User: What is the target?

Expert: An acylphosphatase from Pseudoscardovia, possibly just one domain. All structures and outcomes here come from computation rather than measurement.

Target sequence: MDRIRRGYRGAASRETAPAEQTDCTEPSAEQTDPQTYGDGVVRKHIVVTGLVQGVGFRYETLRRARRIGVVGWVRNCMDGSVELEVQGEPLRVASMIEWLWQGPEWSRVDDVTVESIPPLGRLEAESTFIVTR

User: The binder is a nanobody, numbered sequentially along its chain, starting as: QVQLVESGGGLVQAGGSLRLSCAASGSGDTDGIGGWYRQAPGKQRDFLAVIRRTGYHLYADSVKGRFTISRDNAKNTAYLQMNSLKVEDTAVYYCAAVITGAMELAYWGQGTQVTVSS

Predicted structure:
Amino acid sequence: MDRIRRGYRGAASRETAPAEQTDCTEPSAEQTDPQTYGDGVVRKHIVVTGLVQGVGFRYETLRRARRIGVVGWVRNCMDGSVELEVQGEPLRVASMIEWLWQGPEWSRVDDVTVESIPPLGRLEAESTFIVTR
Amino acid sequence: QVQLVESGGGLVQAGGSLRLSCAASGSGDTDGIGGWYRQAPGKQRDFLAVIRRTGYHLYADSVKGRFTISRDNAKNTAYLQMNSLKVEDTAVYYCAAVITGAMELAYWGQGTQVTVSS
């Protein structure tokens, strides 16, 4: 049975919803030098747990990140958490992480786990903050 | 607008300690205070630590365990306690604030000299 393809004629919206989550249990890009990397920026890998999916968390994260002036990405994980990478000047990154502990209206943030990772260079870093899959 | 004034710098022997203060004043928002940087001659400005009004903080790896950041929200003042100082810590130390908004503006103090002698 092709359960995804059986709704071929009109199930695209339902199939899109499951594709907005990612298996976040295995890091794919291990970097061994988590220091501040040139140009005075830091990069953080962040996992937010709680009632954080289905409440506009990713959209509000994008809006806040762009206002603060940090780059990176946010995504939903299959375990119900929200995962981010955030890069920018340390004062701005600290402001972003502080906001993640509060979260948007209707969310409940139980924990914010932060790990330092090496910054991406100018050619590799996101030019803005994005929602990713 | 916010004005930042550093104090507490000076000459200290290696292994010694200093406590820096950053007092914020003015009619602007002081929630963004609590950043510390340093710049040695001929080098770029290095991040050291930041503390937010809520107590959330970050340290650069190079100073973790030796430096402690804190703030007194009632006094609009941030502190950097520096222990086990090394000659390599010789620099001008700056406090900084970033005002969160549509355009992020950074404010810097005038700097305070820290000189660590061997």

Where does it sit?

Expert: Mainly on the target's helical stretch from Pro90 to Glu98, reaching Ile68 on another helix and Lys44 on a strand. Each step is compared with the parent, the best design so far.

User: Binder Tyr56, in CDR2, rests against target Ala94 and Ile97. What is the outcome of glycine in place of Tyr56?

Expert: Predicted binding is greatly impaired, with no reliable pose. Glycine probably uncovers that nonpolar patch and loosens the loop.

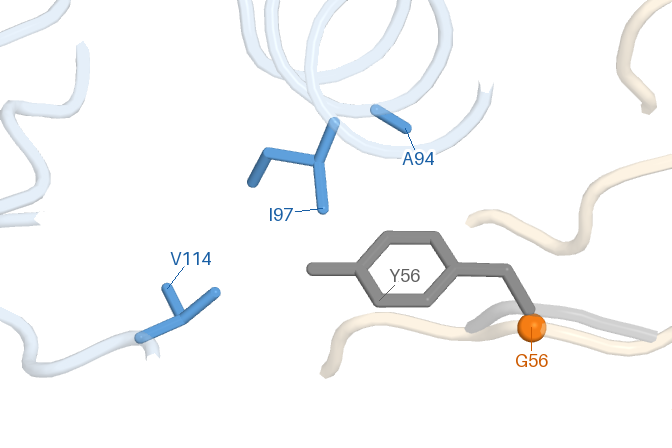
Glycine in place of Tyr56, overlaid on the parent's pose near target Ala94, Ile97 and Val114, with the old side chain gray, the new orange and the target blue. Dashes in these pictures mark polar contacts in a single prediction; only those that persist from model to model count as bonds in the text.

User: Binder Arg53 grazes target Glu98. How does phenylalanine in place of Arg53 affect affinity?

Expert: Predicted affinity falls sharply, and no convincing complex forms. So light a contact hardly explains that.

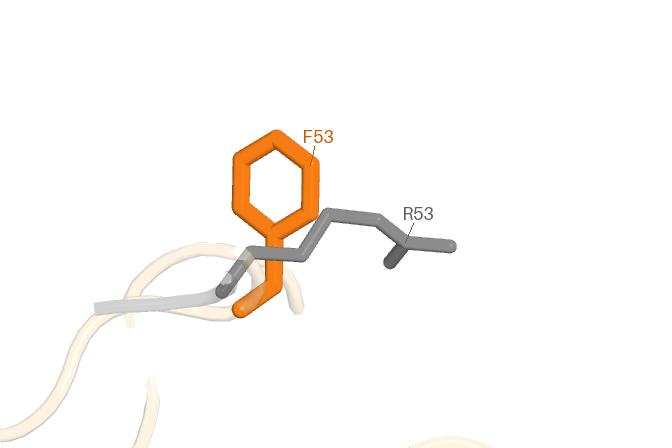
Phenylalanine in place of Arg53, with no target residue close enough to draw.

User: Binder Thr54 lies against target Glu98, hydrogen bonding through backbone and side chain. Does leucine in place of Thr54 make a poorer binder?

Expert: No, a better one in the prediction, and it becomes the parent. The backbone bond and packing remain, so the hydroxyl seems dispensable. Leucine may better cover the glutamate's nonpolar stem.

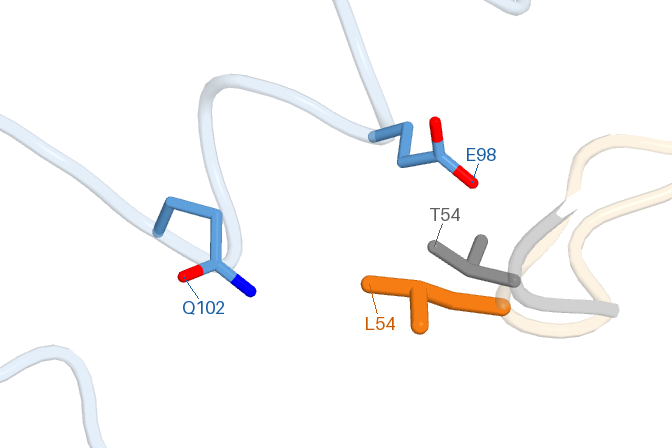
Leucine in place of Thr54, near target Glu98 and Gln102.

User: Binder Val50 touches target Leu91 and Ala94, Arg52 pairs with target Glu98, Leu58 meets target Lys44, and Val98 meets target Leu91. Would tryptophan in place of both valines, phenylalanine in place of Arg52 and asparagine in place of Leu58 help or hurt?

Expert: Hurt badly, by prediction, leaving no dependable pose. The rings may crowd the helix, though no single swap can be blamed.

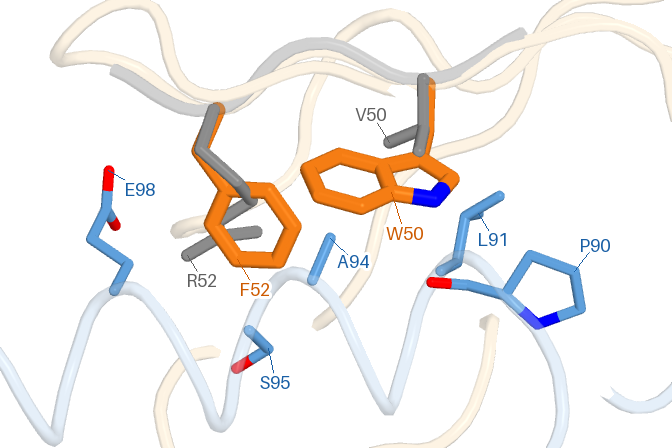
Phenylalanine in place of Arg52 and tryptophan in place of Val50, overlaid on the parent's pose near target Leu91, Ala94 and Glu98.

User: Besides that salt bridge, binder Arg52 contacts target Ala94 and Ser95. Would threonine in place of Arg52 leave binding unaffected?

Expert: Essentially, in the model, so the parent stays. Threonine touches Ala94 and hydrogen bonds to Glu98, while the pose shifts and binder Ile33 reaches Ser95. These contacts may offset the lost bridge.

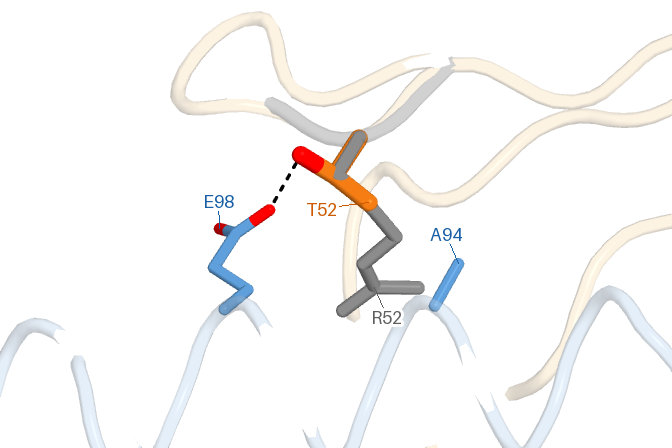
Threonine in place of Arg52, with the parent overlaid on the new pose, near target Ala94 and Glu98.

User: Binder Gly35 brushes target Leu91, and Val98 leans on it. Does glutamate in place of Gly35, with lysine in place of Val98, weaken binding?

Expert: Yes, severely in the prediction, which finds no trustworthy pose. Burying charges against a leucine is probably costly.

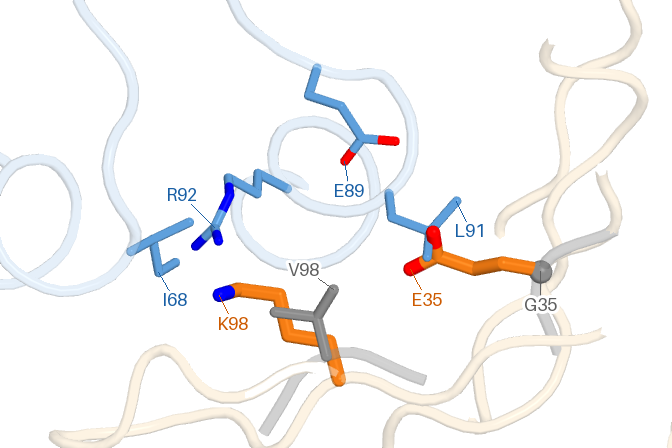
Lysine in place of Val98 and glutamate in place of Gly35, overlaid on the parent's pose near target Glu89, Leu91 and Arg92.

User: Binder Tyr59 has no lasting target contact. What comes of serine in place of Tyr59?

Expert: Predicted binding is impaired. Serine makes no steady contact either, so the interface offers no explanation.

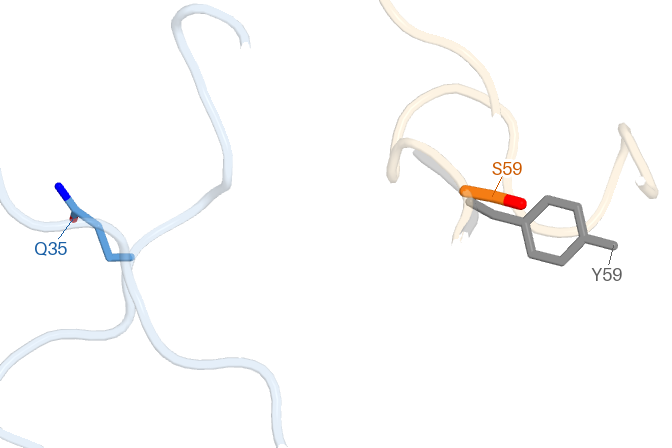
Serine in place of Tyr59, near target Gln35.

User: How does leucine in place of that same Tyr59 affect affinity?

Expert: There is no discernible predicted effect, and still no stable contact. Perhaps a large hydrophobic residue supports CDR2 in a way serine cannot.

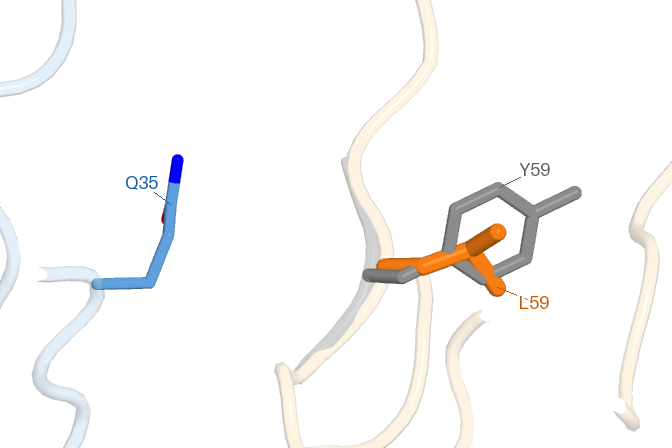
Leucine in place of Tyr59, near target Gln35.

User: Binder Arg52 still bridges to target Glu98. Does tyrosine in place of Arg52 make a poorer binder?

Expert: Yes, far poorer as modelled, with no credible pose. Since threonine is tolerated, the rigid ring is a likelier problem than the lost charge.

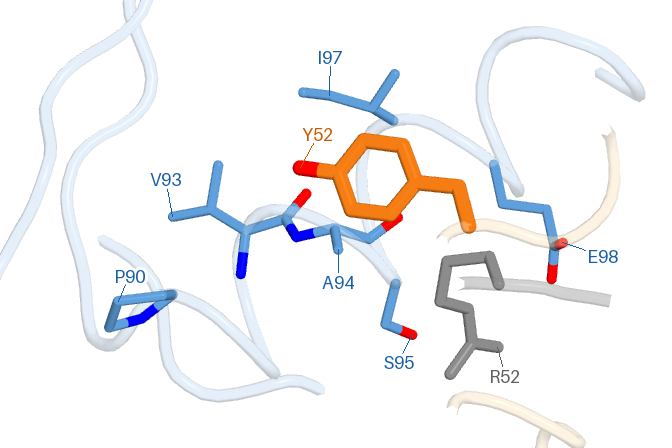
Tyrosine in place of Arg52, overlaid on the parent's pose near target Ala94, Ser95 and Glu98.

User: Binder Ala102 and Ala106, in CDR3, lack steady target contacts. Would arginine in place of Ala102 and isoleucine in place of Ala106 help or hurt?

Expert: They are predicted to help, and both carry forward. Ile106 settles against target Leu91 and Arg92, while Arg102 skims target Arg67. Binder Glu104 gains hydrogen bonds to target Ser95 and the Arg67 backbone. Added nonpolar packing is a plausible reason, but neither swap is tested alone.

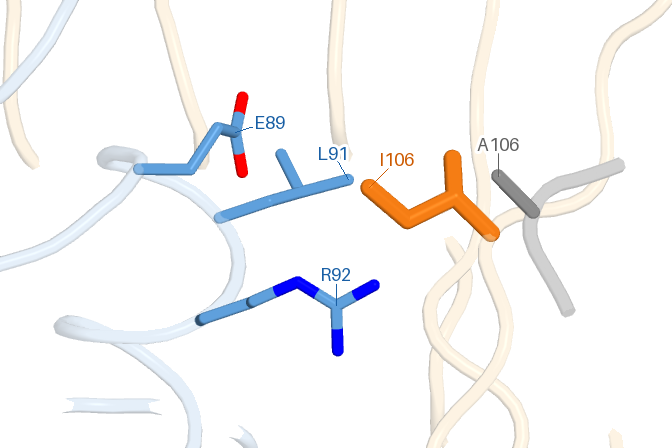
Isoleucine in place of Ala106, near target Glu89, Leu91 and Arg92.

User: Binder Ile33 and Leu105 make no consistent contact, Arg52 holds target Glu98, and Val98 touches target Leu91. Would proline in place of Ile33, threonine in place of Arg52, isoleucine in place of Val98 and histidine in place of Leu105 leave binding unaffected?

Expert: No, predicted binding rises, giving a new parent. Pro33 meets target Leu91, Ala94 and Ser95, Thr52 meets Ala94 and Glu98, and Ile98 extends to Arg92. His105 stays clear. Binder Met103 gains target Arg64 and Ile68, while binder Glu104 loses Ile68 and its Arg67 backbone bond. A snugger fit along the helix may explain this joint gain.

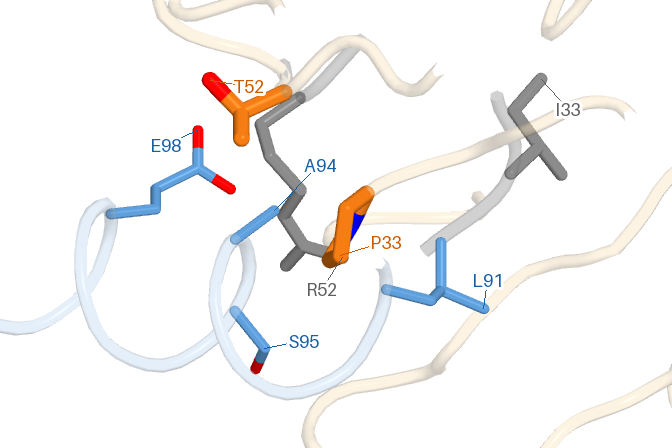
Threonine in place of Arg52 and proline in place of Ile33, near target Leu91, Ala94, Ser95 and Glu98.

User: Pro33 now sits on that helix. Binder Gly32 and Gly34 graze target Glu98 and Leu91 respectively, and Arg53's backbone bonds to Glu98. Do leucine in place of Gly32, valine in place of Pro33, methionine in place of Gly34 and serine in place of Arg53 weaken binding?

Expert: Yes, according to the model. Val33 misses target Ala94, Ser53 loses the backbone bond, and Leu32 and Met34 find no steady partner. Replacing the glycines and proline may reshape CDR1.

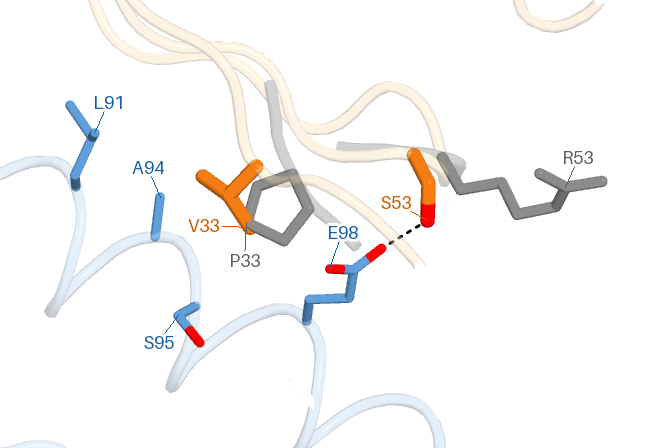
Valine in place of Pro33 and serine in place of Arg53, near target Leu91, Ala94, Ser95 and Glu98.

User: Binder Leu58 lies against target Lys44. What is the outcome of aspartate in place of Leu58?

Expert: Improved predicted binding, so this becomes the parent. Asp58 forms a salt bridge with Lys44, and binder Tyr56 reaches target Val114, although binder Glu104 loses a bridge to target Arg67. Matching the lysine's charge probably drives the gain.

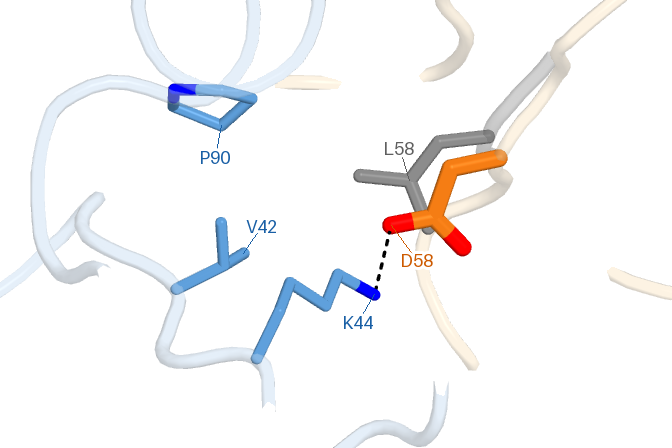
Aspartate in place of Leu58, near target Val42, Lys44 and Pro90.

User: Binder Thr30, in CDR1, has no regular target contact. How does arginine in place of Thr30 affect affinity?

Expert: Predicted affinity barely moves. Contacts shuffle elsewhere, but the arginine seems too distant to find a partner.

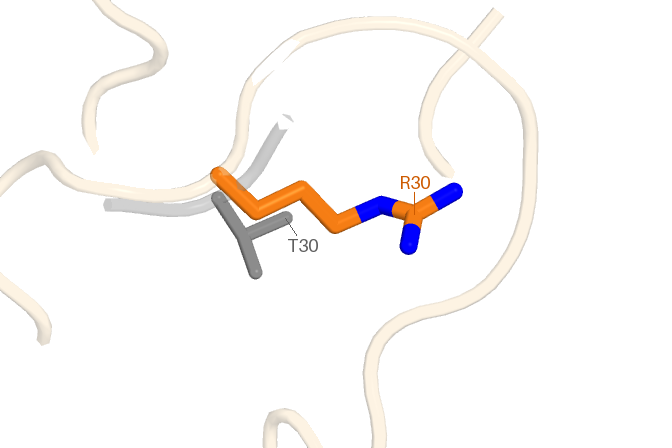
Arginine in place of Thr30, with no target residue close enough to draw.

User: Binder Glu104 hydrogen bonds to target Arg92 through its backbone. Does glycine in place of Glu104 make a poorer binder?

Expert: No, a computed equivalent. Glycine keeps that bond, suggesting the side chain adds little in this parent.

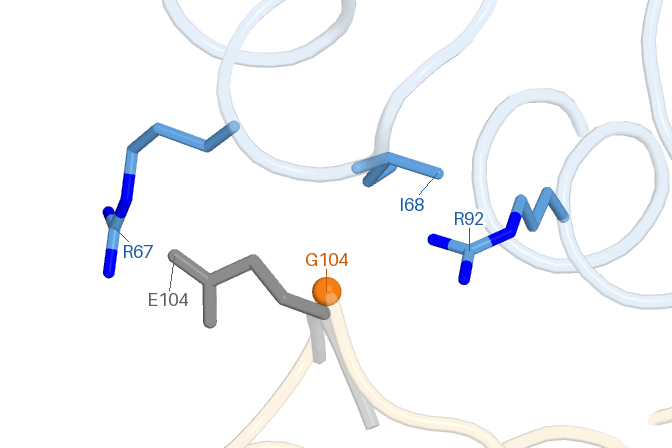
Glycine in place of Glu104, near target Arg67, Ile68 and Arg92.

User: Binder Met103 nestles against target Arg64, Arg67 and Ile68. Would leucine in place of Met103 help or hurt?

Expert: Neither, in the prediction. Leucine, similarly sized and nonpolar, touches the same residues.

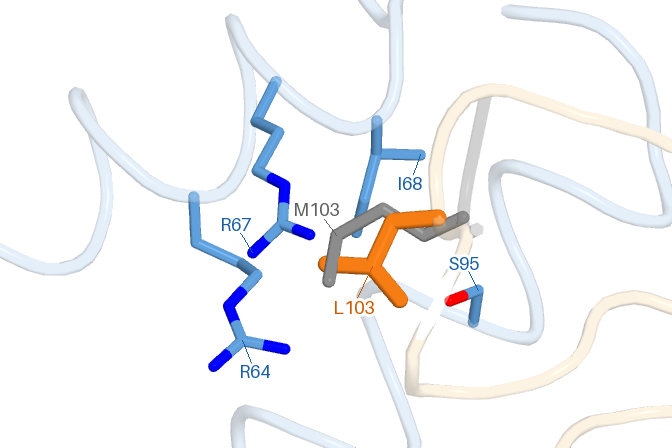
Leucine in place of Met103, near target Arg64, Arg67 and Ile68.

User: Would threonine in place of that Met103 leave binding unaffected?

Expert: Yes, predicted binding is about level. Threonine only brushes target Arg67, so packing on this patch appears optional.

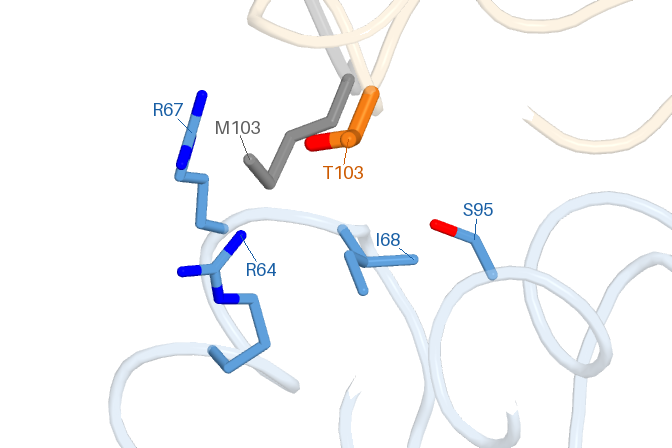
Threonine in place of Met103, near target Arg64, Arg67 and Ile68.

User: Binder Gly35, Val50, Ile98 and Ile106 surround target Leu91. Do glutamate in place of Gly35, proline in place of Val50, tyrosine in place of Ile98 and leucine in place of Ile106 weaken binding?

Expert: Yes, drastically as computed, with no settled pose. Charge, bulk or a proline-distorted strand could each spoil the fit around Leu91.

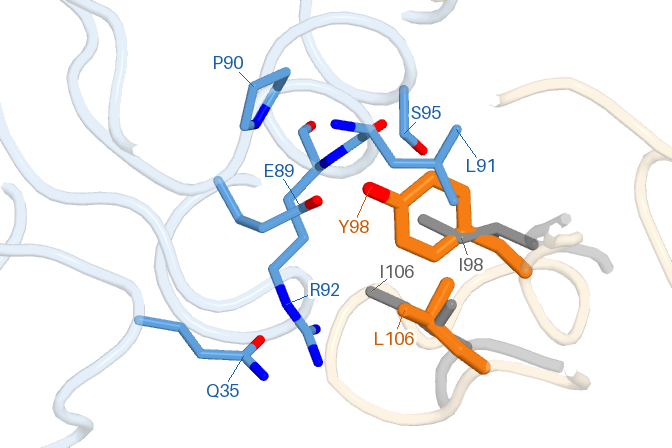
Tyrosine in place of Ile98 and leucine in place of Ile106, overlaid on the parent's pose near target Glu89, Leu91 and Arg92.

User: Which design is best overall?

Expert: The parent that gains Asp58, also carrying Pro33, Thr52, Leu54, Ile98, Arg102, His105 and Ile106. It is predicted to bind far better than the start, with a confidently modelled interface.

Final sequence: QVQLVESGGGLVQAGGSLRLSCAASGSGDTDGPGGWYRQAPGKQRDFLAVITRLGYHDYADSVKGRFTISRDNAKNTAYLQMNSLKVEDTAVYYCAAIITGRMEHIYWGQGTQVTVSS

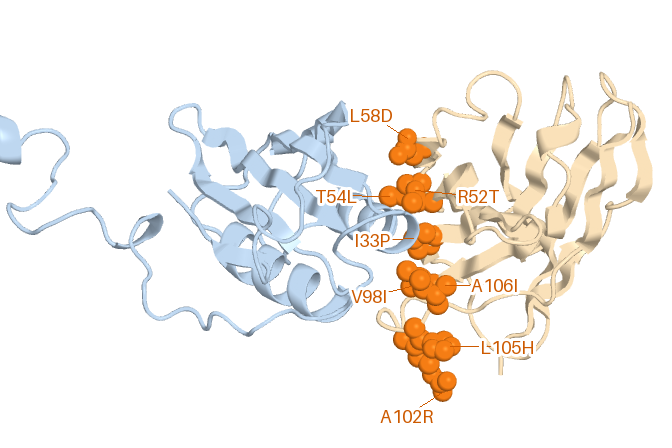
The final complex, with the target pale blue, the binder pale orange and side chains that differ from the start as orange spheres.

User: What does this target want from a binder?

Expert: The predictions favor compact nonpolar side chains around target Leu91 and Ala94, supplied by binder Pro33, Val50, Ile98 and Ile106, though their individual shares are unresolved. They also favor tyrosine at binder position 56 over target Ile97, aspartate at 58 facing target Lys44, and leucine at 54, with backbone bonds from 53 and 54 to target Glu98. Binder position 52 accepts arginine or threonine, 59 accepts tyrosine or leucine, and 30, 103 and 104 tolerate the swaps tried.

They disfavor aromatic rings at binder positions 52 and 53, glycine at 56, serine at 59, and combinations that push charge or bulk against target Leu91.